# A nanobody against mouse Ttpal: reading the interface

An arginine on a loop of mouse alpha-tocopherol transfer protein-like (Ttpal) was the landmark of this site, because all three complementarity-determining regions (CDRs) of the starting nanobody reached it. Every structure and binding outcome described here came from computation rather than measurement.

Target sequence: MSEESDSLRTSPSVASLSENELPLPPPDPPGYVCSLTEDLVTKAREELQEKPEWRLRDVQALRDMVRKEYPYLSTSLDDAFLLRFLRARKFDYDRALQLLVNYHGCRRSWPEVFSNLRPSALKDVLNSGFLTVLPHTDPRGCHVLCIRPDRWIPSNYPITENIRAVYLTLEKLIQSEETQVNGIVILADYKGVSLSKASHFGPFIAKKVIGILQDGFPIRIKAVHIVNEPRIFKGIFAIIKPFLKEKIANRFFLHGSDLNSLHTNLPRNILPKEYGGTAGELDTASWNAVLLASEEDFVKEFCQPMPACDNLLGQPLLPEGLISDAQCDDSMRAMKSQLYSCY

Starting nanobody: QVQLQESGGGLVQPGGSLRLSCAASGFTFSSYEMSWVRQAPGEGREWVSSISGSGGSTYYADSVKGRFTIARDNVKNTLYLLMDSLKSDDTAVYYCARGYDEESYYGMDVWGQGTQVTVSS

The two are predicted to dock like this:
Amino acid sequence: MSEESDSLRTSPSVASLSENELPLPPPDPPGYVCSLTEDLVTKAREELQEKPEWRLRDVQALRDMVRKEYPYLSTSLDDAFLLRFLRARKFDYDRALQLLVNYHGCRRSWPEVFSNLRPSALKDVLNSGFLTVLPHTDPRGCHVLCIRPDRWIPSNYPITENIRAVYLTLEKLIQSEETQVNGIVILADYKGVSLSKASHFGPFIAKKVIGILQDGFPIRIKAVHIVNEPRIFKGIFAIIKPFLKEKIANRFFLHGSDLNSLHTNLPRNILPKEYGGTAGELDTASWNAVLLASEEDFVKEFCQPMPACDNLLGQPLLPEGLISDAQCDDSMRAMKSQLYSCY
Amino acid sequence: QVQLQESGGGLVQPGGSLRLSCAASGFTFSSYEMSWVRQAPGEGREWVSSISGSGGSTYYADSVKGRFTIARDNVKNTLYLLMDSLKSDDTAVYYCARGYDEESYYGMDVWGQGTQVTVSS
Repeated sequence: MSEESDSLRTSPSVASLSENELPLPPPDPPGYVCSLTEDLVTKAREELQEKPEWRLRDVQALRDMVRKEYPYLSTSLDDAFLLRFLRARKFDYDRALQLLVNYHGCRRSWPEVFSNLRPSALKDVLNSGFLTVLPHTDPRGCHVLCIRPDRWIPSNYPITENIRAVYLTLEKLIQSEETQVNGIVILADYKGVSLSKASHFGPFIAKKVIGILQDGFPIRIKAVHIVNEPRIFKGIFAIIKPFLKEKIANRFFLHGSDLNSLHTNLPRNILPKEYGGTAGELDTASWNAVLLASEEDFVKEFCQPMPACDNLLGQPLLPEGLISDAQCDDSMRAMKSQLYSCY
Repeated sequence: QVQLQESGGGLVQPGGSLRLSCAASGFTFSSYEMSWVRQAPGEGREWVSSISGSGGSTYYADSVKGRFTIARDNVKNTLYLLMDSLKSDDTAVYYCARGYDEESYYGMDVWGQGTQVTVSS
């Protein structure tokens, strides 16, 4: 502790500001204050390789890599923000940097989903009950994100609004350090999903969503529980499974109508009556209220004019804004190259 | 041959105690999260408790919290469940189960045969 105080006394922030060969780096971010309980600190150490004694050194290392390799990337450099990416990649610096770059690239490349991303812009989806977060975490502290495609009527709003609601919810959830360490669980209820409705989830859309969740968003998905899936679901899953990394693919659990199978994984006391639980009726209004209460934070963070990083990218990552299996992977690499080549 | 073998079940009076053991073989025990799951007569399976591969994190169902203690001995490749203050509602077959990896608490790919615990006066 005292040795680190001496290091902080010699902080280069003033000396760095005197350098003038490139645009000045942003000012040092506010100091991080950890809100994790002792149990969560232990879990973060065990599962994520997060060592409290080195946490700020690790964050500084990632910050330095961003400044060196992507000096014109418009991103927050706050300790708390960068820490999300370290946690999502188990403190592997190279993978955390790649995730951070992909996070911004995905947002730039898909404006239909990421432009004007705020709760008040999504009232149709929120009112439909397509998506909610269950009021109780599971025993390991994971929030359960409940998705109900049957609630979506395609003539009321396009599929991109559902995708927007998912990412809005994920942005809210990752603000919690508890969620950054524990991760989330998804419960997807496919009851009543027809082949006609499923056709809106073409391979192109599925690959984009999966690619962002796996490689462009700093969240840990611990399990995906599928219930009430129709007979055609196995065919649909077989089409999307090649886009999934092996570890993620192994976390998909198809329960059919067998609620006993679900209950071995999610205790009945945190589930609503609709899924054989004892936590009352499914409640979508409470989560909608949480999102709407955060409106100003979302407007401030995600609805401001694009920062002056246009010089770095200049153009969309993909010419047509389309992503295929090969082009999705190439799109992530091309974004990195594009940012780099601006120098 | 990946195997899990439970032992230590039996008949006990309400308020009594039991210690269940689960011997693991055929895999690197410390690389896997382990769980206890029980099934009462005529009921579905109910998750009871889980422990991380290192033993550093433990989790309990609300119905057993404060009364049951999960532990593991990674040298002996053995999982334990210490059950105190037993109630008639705890009567079930108790299964030892292995998770898919060291940090996944869902999906159990290897199950033991189960051991009967009966709590009755």

That arginine was target R140. It formed a salt bridge with binder E33, hydrogen-bonded to binder S50, and lay against binder Y59 and Y105. Nearby, serines in CDR2 hydrogen-bonded to E46 on a target helix.

CDR3 met two kinds of surface. Its acidic D101 and E103 faced a basic patch that included target R251, while its Y106 rested among target V185, K222, A223 and their neighbors. The nanobody framework also took part, touching target P139, T264 and N269.

Each step made one or more swaps in the running best, which at first was the starting nanobody.

## CDR3 and the R140 loop

Step 1 combined E103H, Y106L and G107A in CDR3, and the prediction was that they hurt binding badly. Binder E103 had formed salt bridges with target K90, R220, K222, K247 and R251, although it also sat near the like charge of target E47. Binder Y106 had hydrogen-bonded to target D138, and the backbone of G107 to target N265.

The variant could not be placed reliably on the target, so its contacts were unknown. Losing the negative charge, the tyrosine or the flexibility of glycine could each have been responsible. The starting design stayed.

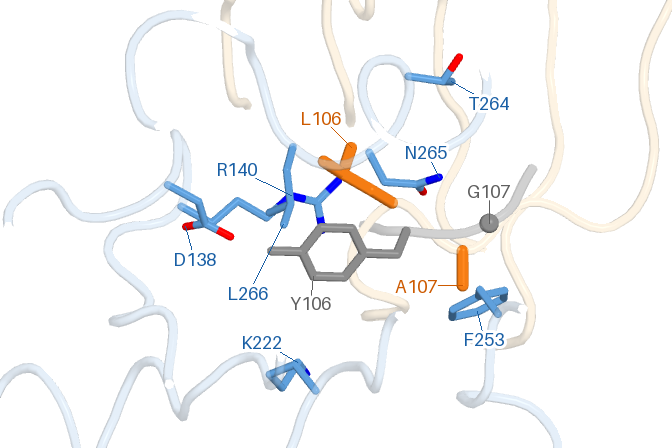
Binder swaps Y106L and G107A near target D138, R140, K222 and N265, with old side chains gray, new ones orange and target residues blue. Here and below, any dashes link polar atoms that lie close in one sampled model; the text follows the consensus of the predictions, so the two can differ.

In the presence of E33A, S50A and R98K, the swaps of step 2, predicted binding was enhanced. The alanines gave up the salt bridge from CDR1 and the hydrogen bond from CDR2 to target R140. Position 98 in CDR3 had no lasting contact with either side chain. Elsewhere, binder W47 settled against R140, binder R45 gained a backbone hydrogen bond to target T264, and binder S57 bonded to target E47.

Polar groups pay a price for leaving water, so R140 may have been served as well by packing as by polar partners. No swap could be credited alone, and all three were carried forward.

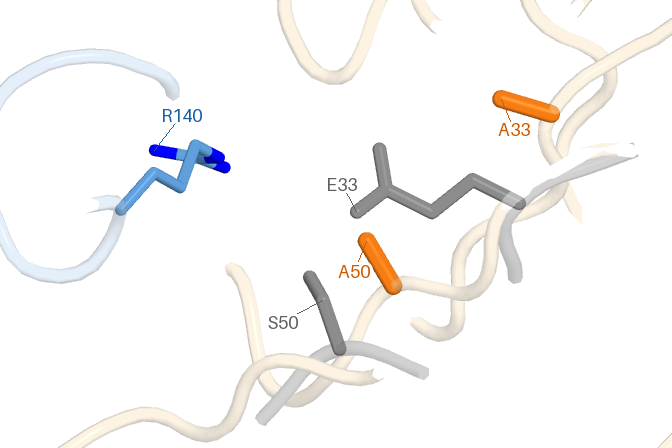
Binder swaps E33A and S50A beside target R140.

## The E46 helix and the edge of the basic patch

What G56N produced in step 3 was much weaker predicted binding. This CDR2 glycine had only grazed target T42 and E46, whereas asparagine lay against E46 and hydrogen-bonded to it. However, binder S57 and Y59 lost their hydrogen bonds to target E47, and binder R45 lost its bond to target T264.

These exchanges did not readily explain so large a drop. Glycine permits backbone shapes that strain other residues, and the loop may have needed one. G56 was kept.

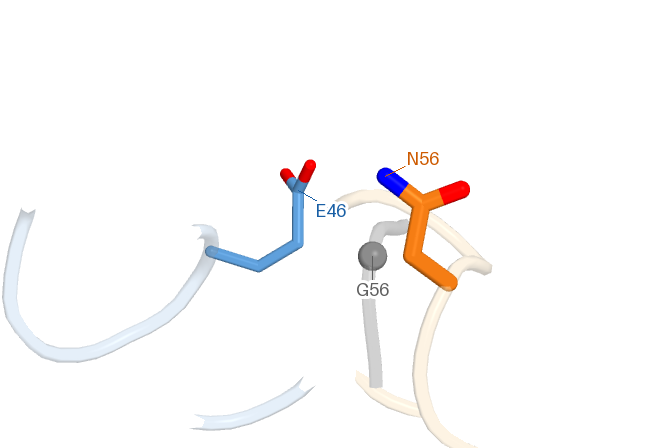
Binder swap G56N beside target E46.

In step 4, S35H, G53W and S104T together were expected to leave affinity about intact. H35 in CDR1 brushed target R140 and W53 in CDR2 leaned on target E46, both from positions that had lacked a stable contact. T104 in CDR3 turned a faint touch on target R251 into a hydrogen bond.

The hydrogen bonds lost in step 3 disappeared here too, perhaps offsetting the gains, though evidently their loss did not always bring a large penalty. None of these swaps was kept.

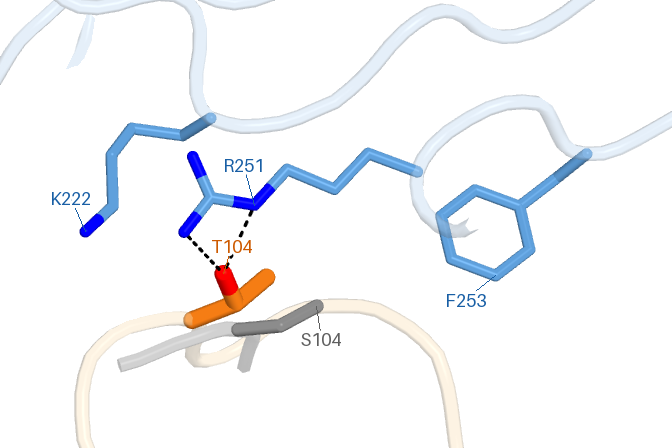
Binder swap S104T with target K222, R251 and F253.

Introduced into the running best in step 5, S54K roughly preserved modelled binding. The CDR2 serine had by then been only in light contact with target E46. Lysine rested against that glutamate and made a backbone hydrogen bond to it, but formed no salt bridge. Binder S52 and G56 also gained bonds to E46, while the S57 and Y59 bonds to target E47 lapsed. The loop seemed to have traded one grip on the helix for another, and S54 stayed.

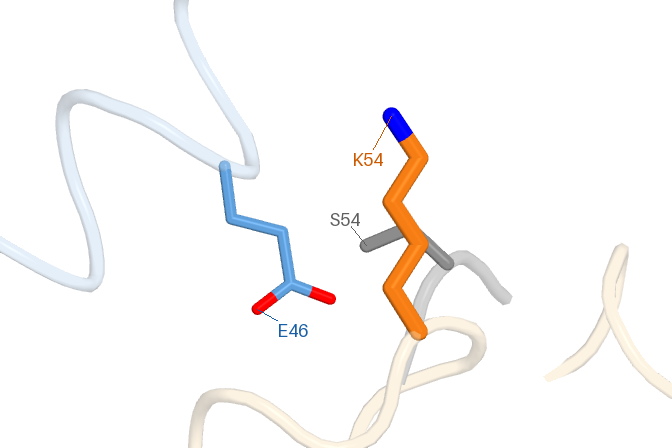
Binder swap S54K beside target E46.

Step 6 tested S104T alone, and predicted affinity remained close to that of the running best. Threonine again hydrogen-bonded to target R251, which serine had scarcely reached, and binder E103 regained a salt bridge to the same arginine. In exchange, binder R45 and Y59 lost hydrogen bonds, and binder Y100 came away from target N250. Gains and losses apparently cancelled, and the swap was not retained.

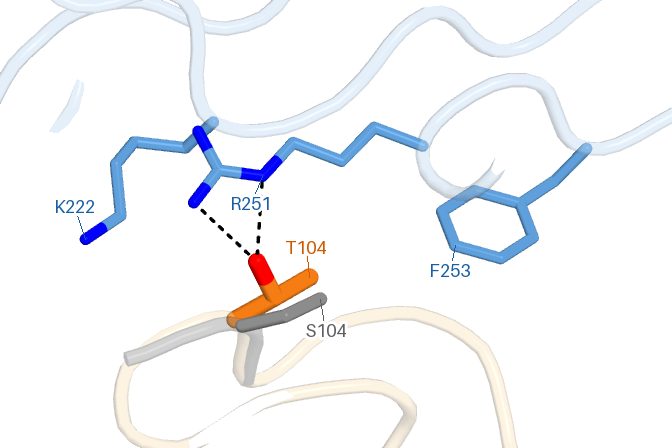
Binder swap S104T near target K222, R251 and F253.

Step 7 made G53R, which was predicted to help binding. Where glycine had held no lasting contact, arginine reached from CDR2 to hydrogen-bond with the backbone of target E46. Binder Y106 exchanged its contact with target H225 for contacts with C142 and L266, and binder R45 packed against target T264, although the S57 and Y59 bonds to target E47 were lost.

A long, positively charged hydrogen-bond donor plausibly suited this acidic stretch of helix, even without a salt bridge. R53 joined the running best.

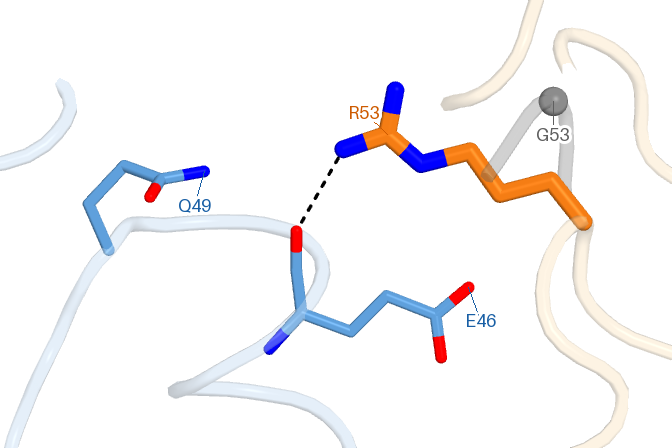
Binder swap G53R with target E46 and Q49.

With R53W in step 8, computed binding was diminished. Tryptophan only skimmed target E46, and the bond to its backbone was gone. Binder Y106 also lost contact with target L266, as did binder W111 with target T264. Together with step 4, where W53 belonged to a neutral set, this suggested that bulk alone could not reproduce the benefit of arginine. R53 stayed.

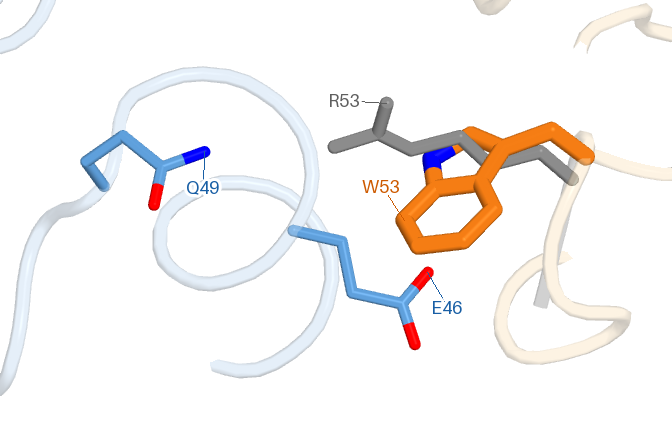
Binder swap R53W with target E46 and Q49.

## Across CDR2 and CDR3

What S57Y, D101S and Y106L produced in step 9 was far weaker predicted binding. Binder S57 had lain at the fringe of target T42 and K43, and D101 had formed a salt bridge with target R251. Binder Y106 had hydrogen-bonded to target D138 while nestling against R140, C142, V185, K222, A223 and L266.

No trustworthy arrangement of the complex emerged. Y106L was shared with step 1, and leucine lacks both the flat ring and the hydroxyl of tyrosine. That made it a suspect, but it was never tested alone. All three swaps were dropped.

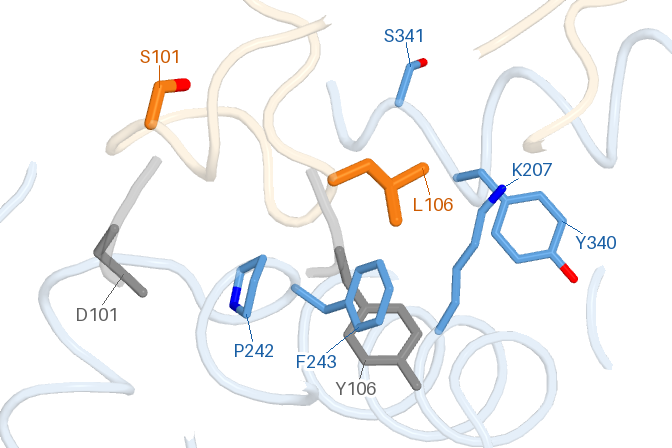
Binder swaps Y106L and D101S, with the old binder laid onto the new pose, near target K207, P242, F243, Y340 and S341.

V110Y, in step 10, was expected to leave affinity essentially unchanged. Neither valine nor tyrosine at this CDR3 position engaged the target consistently, although binder M108 gained packing against target N265. The position probably tolerated a larger ring because it lay outside the contact surface. V110 remained.

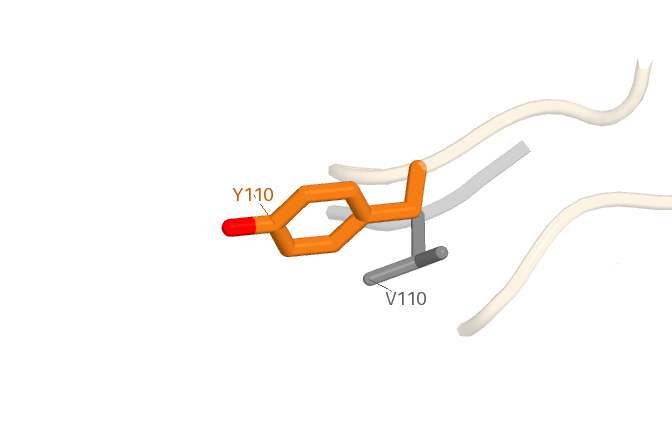
Binder swap V110Y, with no target residue close enough to be drawn.

Built into the running best in step 11, R53W and S57T loosened modelled binding. T57 gained a hydrogen bond to target E46, where serine had only brushed T42 and K43. W53 again forfeited the bond to the E46 backbone, and packing was lost between binder R45 and target T264 and between binder Y106 and target L266. Since R53W alone had been unfavorable, it was the likelier cause, and threonine did not rescue it. Neither swap was kept.

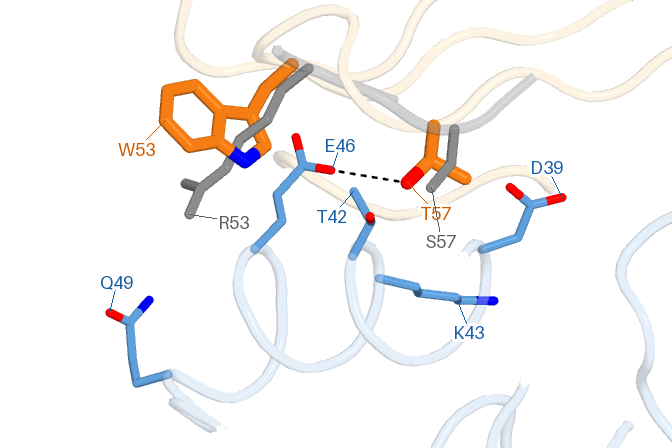
Binder swaps S57T and R53W with target D39, T42, K43, E46 and Q49.

## Around R140 and T264

Step 12 paired A50V with S104T, and predicted affinity stayed about level with the running best. Valine in CDR2 packed against target R140, which alanine had hardly reached. T104 kept the hydrogen bond that serine was by then making to the backbone of target K222. Binder Y100 gained bonds to the backbones of target N250 and R251, yet the added contacts brought no clear benefit, and the pair was set aside.

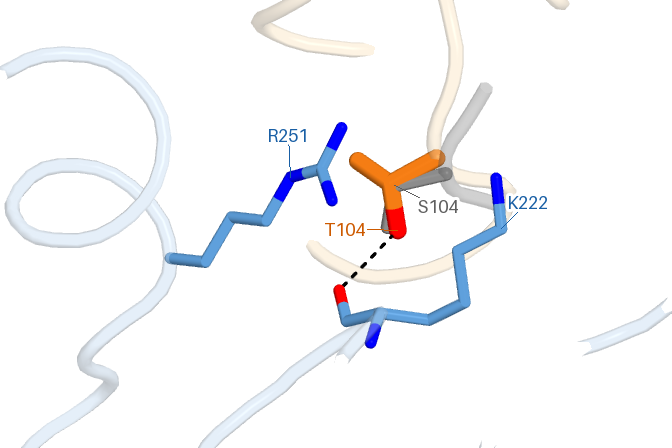
Binder swap S104T with target K222 and R251.

Step 13 paired A50V with M108Y, and the prediction was that they helped binding. Valine again lay against target R140. In CDR3, methionine had made only glancing contact with target T264 and N265, whereas tyrosine rested on T264 and hydrogen-bonded to its backbone. Binder Y106 lost its contact with target L266.

Comparison with step 12 pointed toward the tyrosine, which offered both a packing surface and a polar group, but M108Y was not isolated. Both swaps were carried forward.

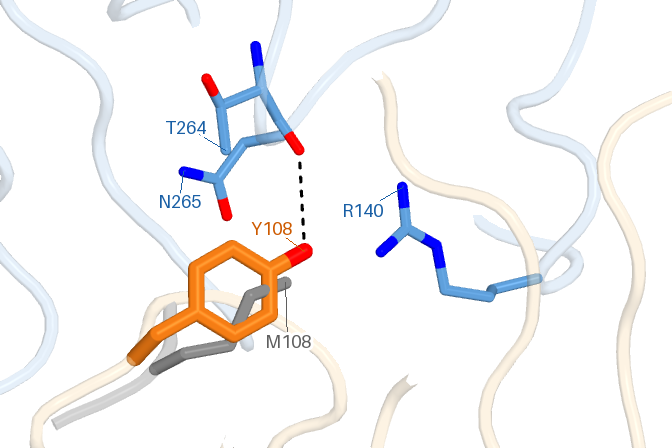
Binder swap M108Y with target R140, T264 and N265.

In the presence of V50K and G56K, in step 14, predicted binding was greatly diminished. Binder V50 had packed against target R140, and G56 had lightly touched target T42 and E46. The variant had no dependable placement from which to read new contacts. Lysine at position 50 may have repelled or crowded R140, and replacing G56 may have strained the loop, as proposed for step 3. Both swaps were discarded.

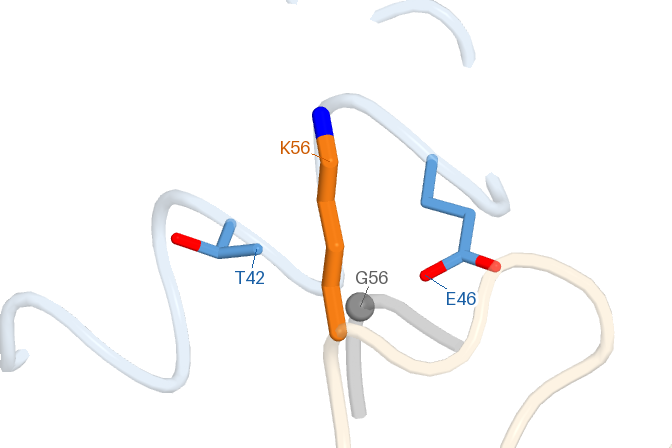
Binder swap G56K with target T42 and E46.

## The whole interface

The overall best was the design from step 13, carrying E33A, S50V, G53R, R98K and M108Y relative to the start. It was predicted to bind far better than the starting nanobody, with a confidently modelled interface.

Final nanobody: QVQLQESGGGLVQPGGSLRLSCAASGFTFSSYAMSWVRQAPGEGREWVSVISRSGGSTYYADSVKGRFTIARDNVKNTLYLLMDSLKSDDTAVYYCAKGYDEESYYGYDVWGQGTQVTVSS

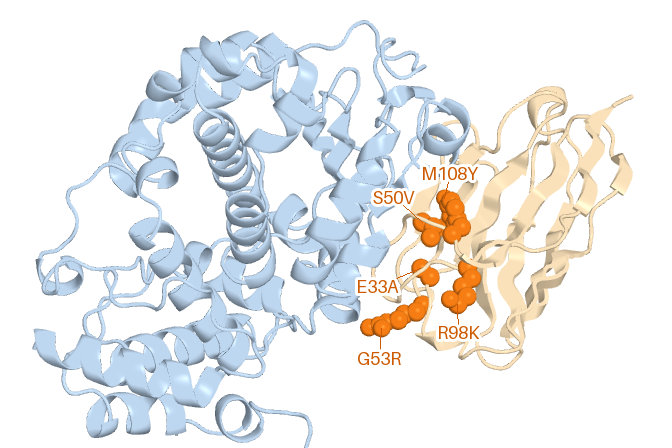
The final complex, with the target pale blue, the binder pale orange and side chains that differ from the start as orange spheres.

The predictions favored a CDR3 that kept acidic D101 and E103 against the target's basic patch, and tyrosine at 106 to bond with target D138 and pack beside V185 and A223, followed by glycine at 107. These residues were only changed in groups, so their individual weights remained uncertain.

Around target R140, the favored designs had small, nonpolar side chains at binder positions 33 and 50, with aromatic W47, Y59 and Y105 against the arginine. Target T264 was met by tyrosine at 108, alongside framework R45 and W111. Near target E46, the predictions favored small polar residues at 52 and 54 and arginine at 53, although that arginine's hydrogen bond was not among the final design's steady contacts.

The predictions argued against replacing binder G56, exchanging R53 for tryptophan, or removing a CDR3 acid together with Y106, and less certainly against lysine at 50. An added local contact often brought no predicted gain, so each swap had to be judged across the whole interface.